Client: My target is a DUF561 domain-containing protein from the Cyanobacteriota/Melainabacteria group, possibly just one domain of it, and I have an 84-residue minibinder.

The target sequence: MNKVEFLKKSLREKKCVKVIAGISNFDTEKVRMIVTAAEHGGASAVDVAAREDIIKLAQETTNLPVFVSSIKPEELKMAADSGADVLEIGNFDALYRDGLRITAQEVLEITRKTIELVGNDTMLSVTVPGHIDVSEQVKLALELEALGVDLIQTEGAAITNATSAGARGLLETAQVSIANTVELVRNINIPVMTASGITEITAPLAIAAGASAVGIGSCVNKLNSTFEMTIAVKSIVESVNKLNVSSEQEILA

The starting design: MLKFEDLSEELQKKALELKKDIKENGLSLKQSLKKIEKFYDENNLDIDRLMAVVREVLDLDDSFSVKQLLKMVRKVMSDDDDDN

Predicted starting complex, target first:
Amino acid sequence: MNKVEFLKKSLREKKCVKVIAGISNFDTEKVRMIVTAAEHGGASAVDVAAREDIIKLAQETTNLPVFVSSIKPEELKMAADSGADVLEIGNFDALYRDGLRITAQEVLEITRKTIELVGNDTMLSVTVPGHIDVSEQVKLALELEALGVDLIQTEGAAITNATSAGARGLLETAQVSIANTVELVRNINIPVMTASGITEITAPLAIAAGASAVGIGSCVNKLNSTFEMTIAVKSIVESVNKLNVSSEQEILA
Amino acid sequence: MLKFEDLSEELQKKALELKKDIKENGLSLKQSLKKIEKFYDENNLDIDRLMAVVREVLDLDDSFSVKQLLKMVRKVMSDDDDDN
């Protein structure tokens, strides 16, 4: 089974787990650790920064599908030429750090320019900004679907400060992205990947909300060893798989 | 589930040497997990082989899960307030 078919199967089965190294992570040793842990932990894909050496490193380290993330169409063209399995338009954190707020129209413009440069041969995933109103997110997602985008990724509304410890705090950090997943899934036919605040506790909630996939960032990529990362990845994979196994058994009975 | 006896003979021997080292030196859980981390890295283990080693080395039964290992590691190794 080739990498794209493997990825599409994981999306159809609603058990895709993508480990995200970070759009600005150019530390080759850290990226190697994250990519190794994704494979050793049983993830479905990795997501790396749009630089040729980083892309090559991921491809040499794992047989998993490789997403390459950027907001610059020329970088996504380079990623496609380097053999990326999926191009990701996102994330928008650098803009947010500069006090800028990307609009739905700007996301569409980046997407159209990327399609113009790359064509339709490489799968395309687009992050929908979490800070715009839900009705605008749905409208944007419908427009992206009409352009031939293959996958939508959610992000949170930059609510990063939990007010409670434990599971309550974890839900506070993930709730916006999970709620946006519910609204997007109800309105579009392409798969939705839920990102922001995803852990072994919140991942099954995103899948139950209708996501086909989860994106794992800081829960893994801020850890200090491949050992810790692999354990965290596997715990999330098991949390998602446990939900799907129960559904399959009920259908077959 | 992959059991300890399903591991290669070479890996079993290395893991039993690790187990002996931990017991003879009376290592704390934190010290033991750091040695297990080193063992994981040196032997390029996948998660199934790691779990088999952990269960044997720490005298844990087959019900010990990846989720329990995650909690143990978070509490002992990576928590900035484990000294508080």

What is the site like?

Consultant: All structures and binding outcomes here are computed predictions, not measurements. The site is mostly helical, with the target's hydrophobic Phe227 and Ile231 bordered by polar residues such as His40, Glu200, Lys234 and Ser235. The binder meets it with helices 2, 3 and 4. Its Ile36, Glu37 and Tyr40 lie against target Phe227, while its Ile47, Leu50, Leu69 and Leu70 surround target Ile231.

Client: The first trial is L69F, in the binder's helix 4. How does it fare?

Consultant: It ranks far better and becomes the best design so far. Leu69 touches only the target's Ile231, whereas Phe69 reaches Phe227 as well. The larger aromatic ring probably covers this hydrophobic patch more fully, outweighing the packing lost elsewhere: binder Leu50, Leu70 and Val73 no longer touch target Ile231, Glu200 and Glu228, respectively.

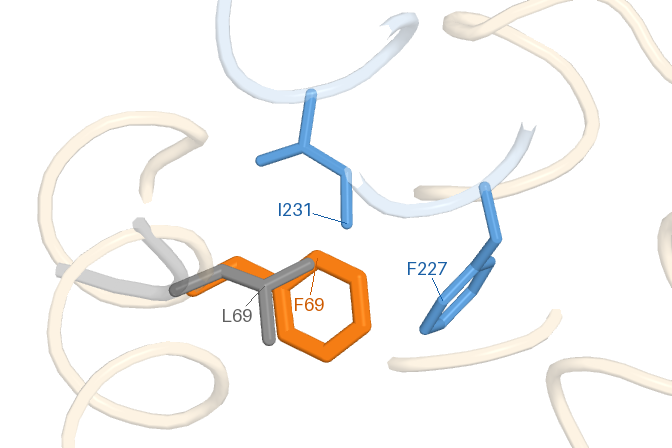
L69F beside target Phe227 and Ile231, with the old side chain gray, the new one orange and target residues blue. Throughout, dashed lines are the polar contacts of just the one model drawn; the text counts only contacts that most of the models share.

Client: What about adding N44L/L50D, in the loop after helix 2 and in helix 3?

Consultant: That pair is predicted to bind far more weakly and is dropped. Beforehand, binder Asn44 hydrogen-bonds to target His40, and binder Leu50 rests on target Phe227. Afterwards, the binder has no reliable placement. Leucine's side chain cannot make that hydrogen bond, and aspartate would put a charge beside a hydrophobic ring, so either mutation could be responsible.

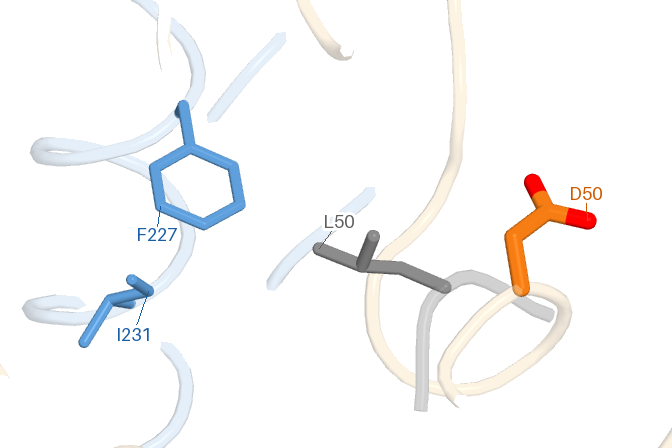
L50D with the target's Phe227 and Ile231.

Client: And D61S, in a binder loop?

Consultant: The ranking is about the same, so Asp61 stays. Neither aspartate nor serine makes a lasting contact with the target, which probably explains why removing this charge matters so little.

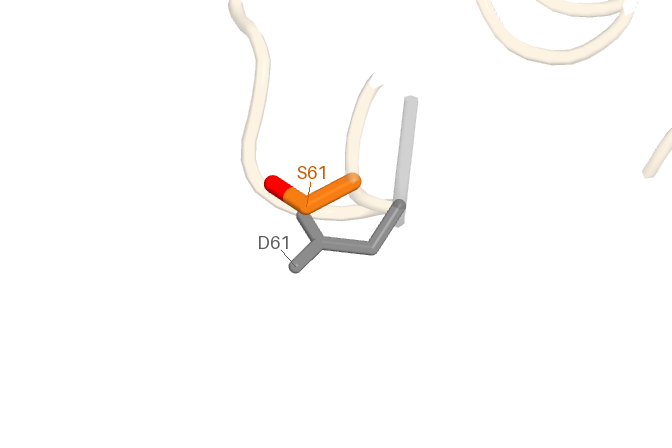
D61S, with no target residue near enough to be drawn.

Client: How does E37S/D46E do, in helix 2 and the following loop?

Consultant: It ranks far worse than the best design so far. Binder Glu37 hydrogen-bonds to target Ser225 and lies against Phe227, while binder Asp46 touches target His40. The mutant cannot be placed with confidence. Serine may be too short to keep Glu37's contacts, but this trial cannot separate that from the longer side chain at 46.

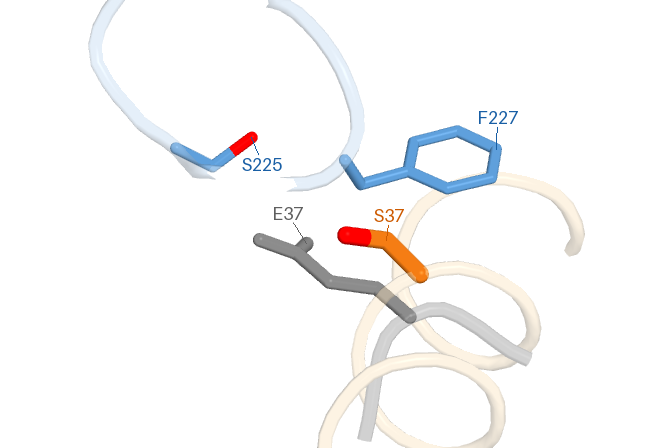
E37S near the target's Ser225 and Phe227.

Client: What happens with V66Y in helix 4?

Consultant: Predicted binding is far weaker, and valine is kept. Val66 nestles against the target's Lys234, Ser235 and Glu238, but with tyrosine no dependable complex emerges. My inference is that the helices approach too closely here to admit a large ring.

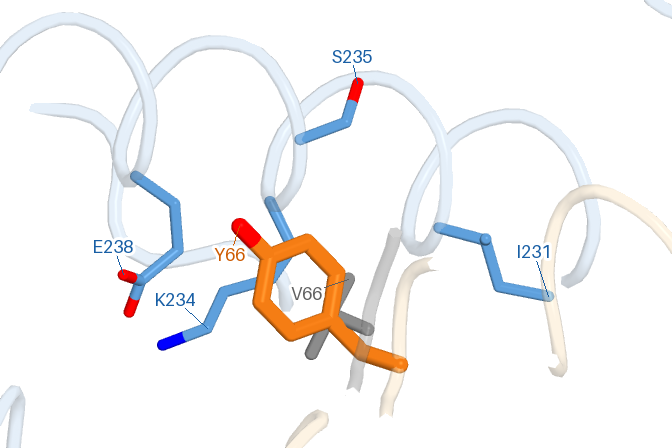
V66Y among target Ile231, Lys234, Ser235 and Glu238.

Client: And L45R/K67Y, in the loop before helix 3 and in helix 4?

Consultant: The pair ranks about level with the best design so far and is not adopted. Arg45 leans on target His40, replacing Leu45's backbone hydrogen bond to it. Where Lys67 only grazes target Glu238, Tyr67 touches and hydrogen-bonds to target Glu200.

Elsewhere, binder Arg74 gains contact with target Leu223, but binder Asp48 nears the like-charged target Glu238. Helix 2 also loses hydrogen bonds to target Ser225 and His40, along with Ile36's packing. The gains and losses may simply cancel.

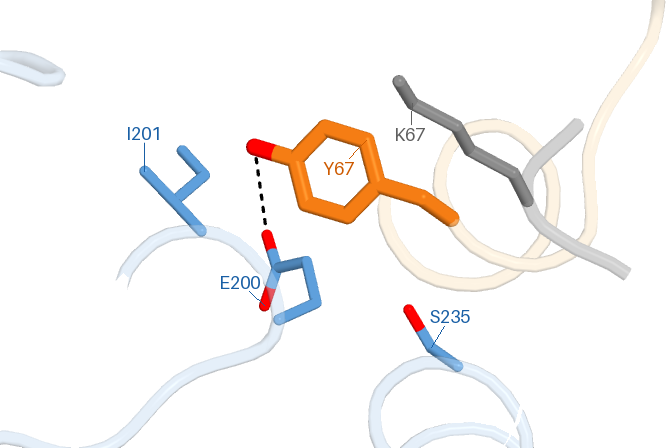
K67Y with target Glu200, Ile201 and Ser235.

Client: What does V73Y, further along helix 4, do?

Consultant: It ranks far worse. Val73 sits against target Phe227. Tyr73 keeps that contact and adds target Glu228, but the whole binder shifts. Although its Leu50 regains target Ile231, its Ile36 leaves Phe227, and its Glu37 and Tyr40 lose their hydrogen bonds to target Ser225 and His40. The extra bulk seems to push helix 2 out of position.

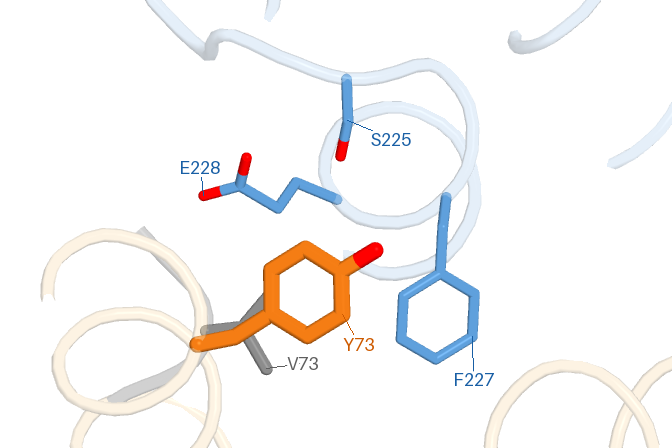
V73Y near target Ser225, Phe227 and Glu228, with the old binder laid onto the new pose.

Client: What about the loop mutation N44L by itself?

Consultant: Alone, it is predicted to bind far more weakly. Asn44's hydrogen bond to target His40 gives way to a complex too uncertain to interpret, suggesting that the polar amide helps anchor this loop. N44L is therefore enough to account for the N44L/L50D result, and the effect of L50D alone remains unknown.

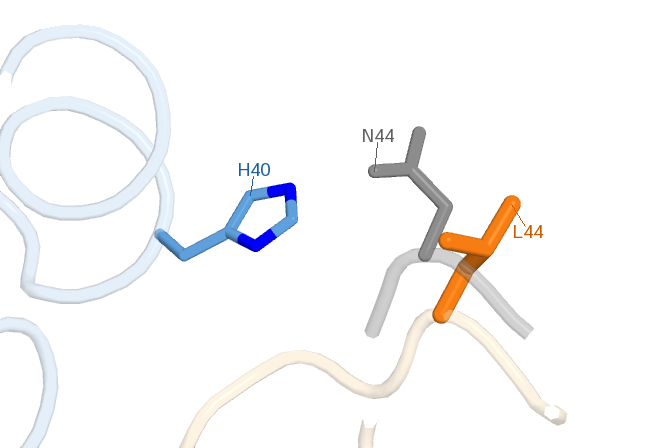
N44L beside the target's His40.

Client: And K67S in helix 4?

Consultant: It ranks worse, so Lys67 remains. Lysine only brushes target Glu238, serine only brushes target Ser235, and binder Met77 actually gains packing against target Phe227. The contacts do not explain this decline.

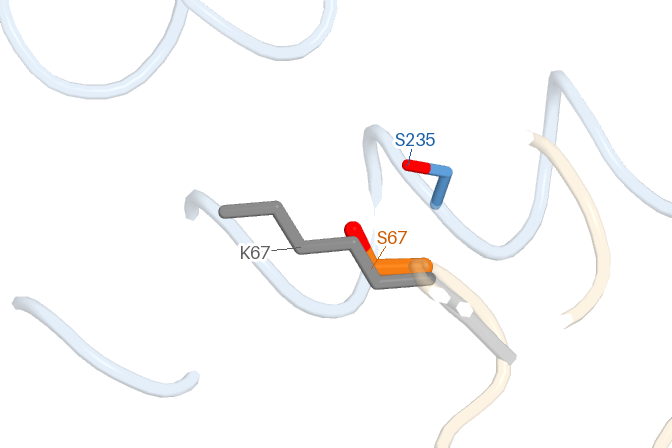
K67S next to the target's Ser235.

Client: How does L50W/V73N, in helices 3 and 4, turn out?

Consultant: The design ranks far worse, and neither mutation is kept. Both original residues touch target Phe227. Trp50 spans Phe227 and Ile231, while Asn73 leaves the ring and hydrogen-bonds to target Glu228.

The binder moves, with its Tyr40, Leu45 and Ile47 making new contacts with target Ile231, Lys234 and Ser235, respectively. Helix 2 suffers the same losses as with V73Y. Added bulk at 50, polarity at 73, or both could be disturbing the fit.

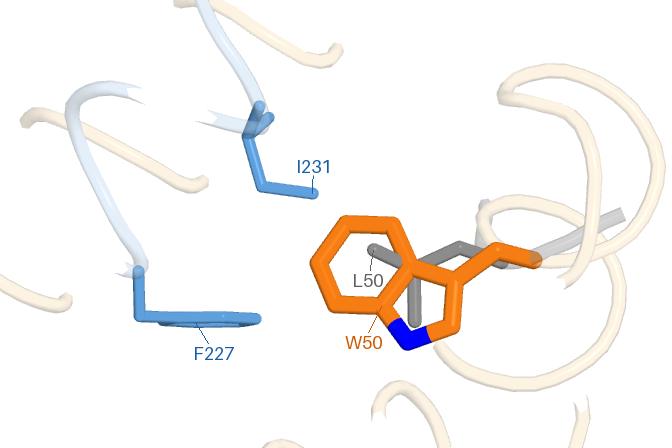
L50W with target Phe227 and Ile231, the old binder superimposed on the new pose.

Client: What about I47L, at the start of helix 3?

Consultant: It is predicted to bind far more weakly. Ile47 fits among the target's His40, Gly41, Thr230, Ile231 and Lys234, and its backbone hydrogen-bonds to that of His40. With leucine, there is no trustworthy binding position. These side chains share their size and hydrophobic character but branch at different carbons, so shape appears to matter here.

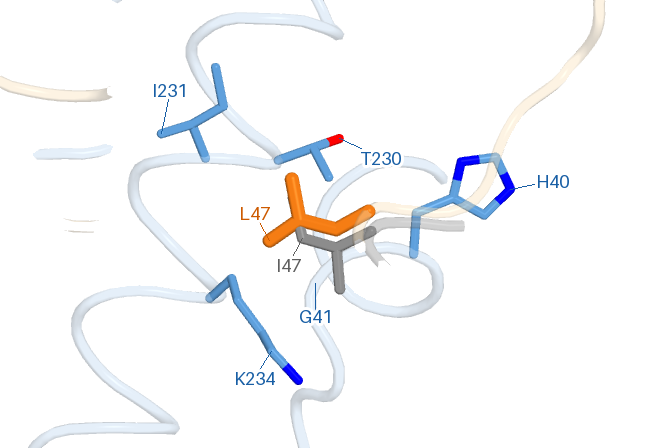
I47L amid target His40, Gly41, Thr230, Ile231 and Lys234.

Client: And I47F/M77Q, which pairs that position with the end of helix 4?

Consultant: This ranks far worse too. Phe47 retains target Ile231 and Lys234 but loses His40, Gly41 and Thr230, including the backbone hydrogen bond. Met77 skims target Phe227 and Glu228, and Gln77 skims only Glu228.

Helix 4 gains some packing, but binder Ile36 leaves target Phe227, and binder Lys67 approaches the like-charged target Lys242. A poor fit at 47 would agree with the previous trial, although M77Q may contribute.

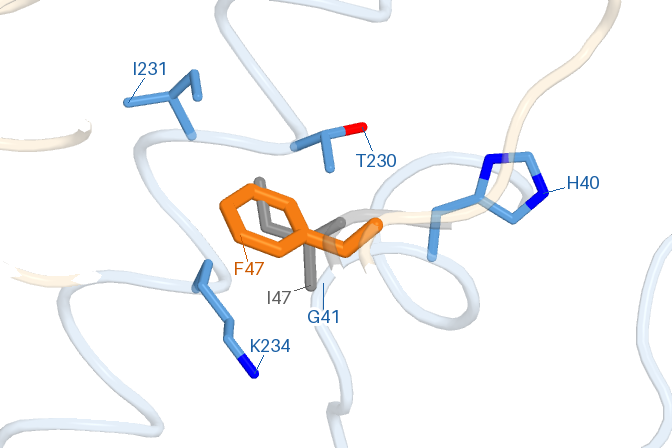
I47F with target His40, Gly41, Thr230, Ile231 and Lys234.

Client: Back in helix 2, what does E37N do?

Consultant: Binding is expected to be far weaker, so Glu37 stays. Glutamate reaches the target's Ser225 and Phe227, whereas the asparagine variant finds no convincing placement. Like the earlier serine, asparagine is both shorter and uncharged, so lost reach or lost charge could be the cause.

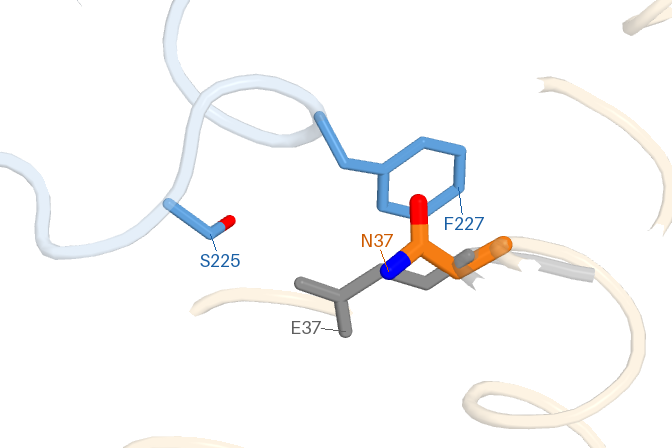
E37N alongside target Ser225 and Phe227.

Client: How about L70Q in helix 4?

Consultant: It ranks better, and joins L69F in the best design so far. Leu70 touches the target's Ile231 and Ala232. Gln70 gives up Ala232 but keeps Ile231 and adds a hydrogen bond to target Ser235. Glutamine plausibly suits the edge of the hydrophobic patch, since its carbon stem can pack while its amide meets a hydroxyl group.

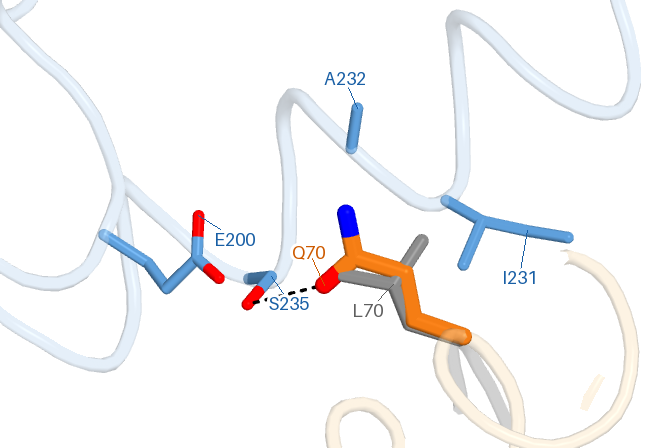
L70Q near target Glu200, Ile231, Ala232 and Ser235.

Client: On that background, what comes of D41N/D46Y, in helix 2 and the following loop?

Consultant: The pair is predicted to bind more tightly, and both mutations carry forward. Binder position 41 has no consistent target contact before or after. Asp46 touches target His40, while Tyr46 lies against both His40 and target Glu39, hydrogen-bonding to the latter. A broad ring replacing a negative charge near a glutamate is a plausible benefit, but no trial separates it from D41N.

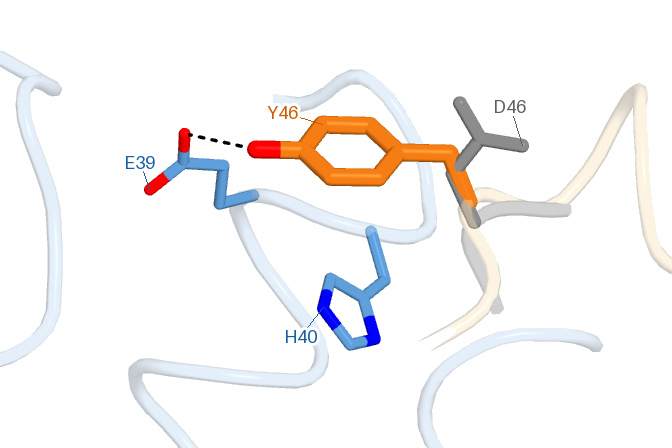
D46Y beside the target's Glu39 and His40.

Client: And E37Q/Q70E, in helices 2 and 4?

Consultant: The ranking is essentially unchanged, so the best design so far stands. Glu37, by now without its hydrogen bond to target Ser225, rests on target Phe227, and Gln37 does likewise. Glu70 keeps glutamine's contacts with target Ile231 and Ser235, though binder Arg74 loses its salt bridge to target Glu200. Length may matter more than charge at 37 and 70, unless the mutations offset each other.

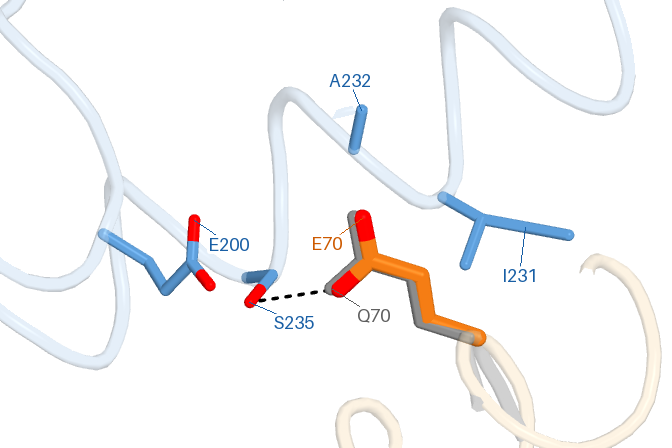
Q70E with target Glu200, Ile231, Ala232 and Ser235.

Client: Which design is best overall?

Consultant: The one carrying D41N/D46Y/L69F/L70Q. It ranks far better than the start, and its interface is predicted with confidence.

Its sequence: MLKFEDLSEELQKKALELKKDIKENGLSLKQSLKKIEKFYNENNLYIDRLMAVVREVLDLDDSFSVKQFQKMVRKVMSDDDDDN

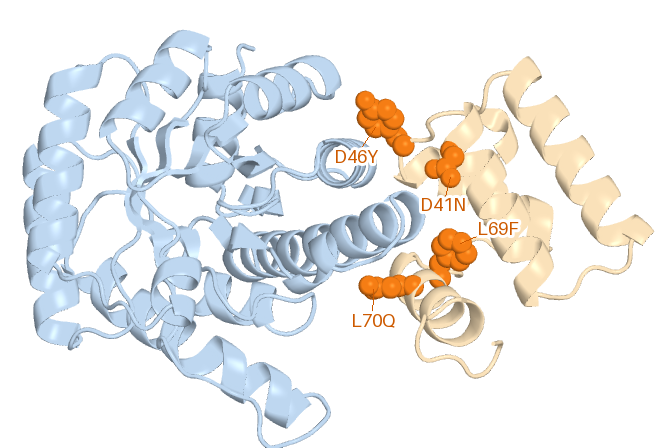
The whole final complex, with the target pale blue, the binder pale orange and side chains that differ from the start as orange spheres.

Client: So what does this target want from a binder?

Consultant: The predictions favor a closely fitted, largely hydrophobic cover over target Phe227 and Ile231. An aromatic ring at binder position 69 spans both, while Ile36, Tyr40, Leu50, a compact Val73 and a long glutamate or glutamine at 37 gather around Phe227.

Around target His40, they favor isoleucine at binder position 47 and hydrogen bonds from Tyr40, Asn44 and the backbone at 45 and 47. Tyr46, favored together with Asn41, extends this region to target Glu39. Along the polar rim, the preferred design has a small Val66, a Gln70 that reaches target Ser235, and salt bridges from binder Asp48 and Arg74 to target Lys234 and Glu200.

The predictions argue against tyrosine at binder positions 66 or 73, leucine at 44, reshaping 47, shortening 37, and serine at 67. A new local contact appears to be worth little if it shifts the whole binder away from the contacts it already has.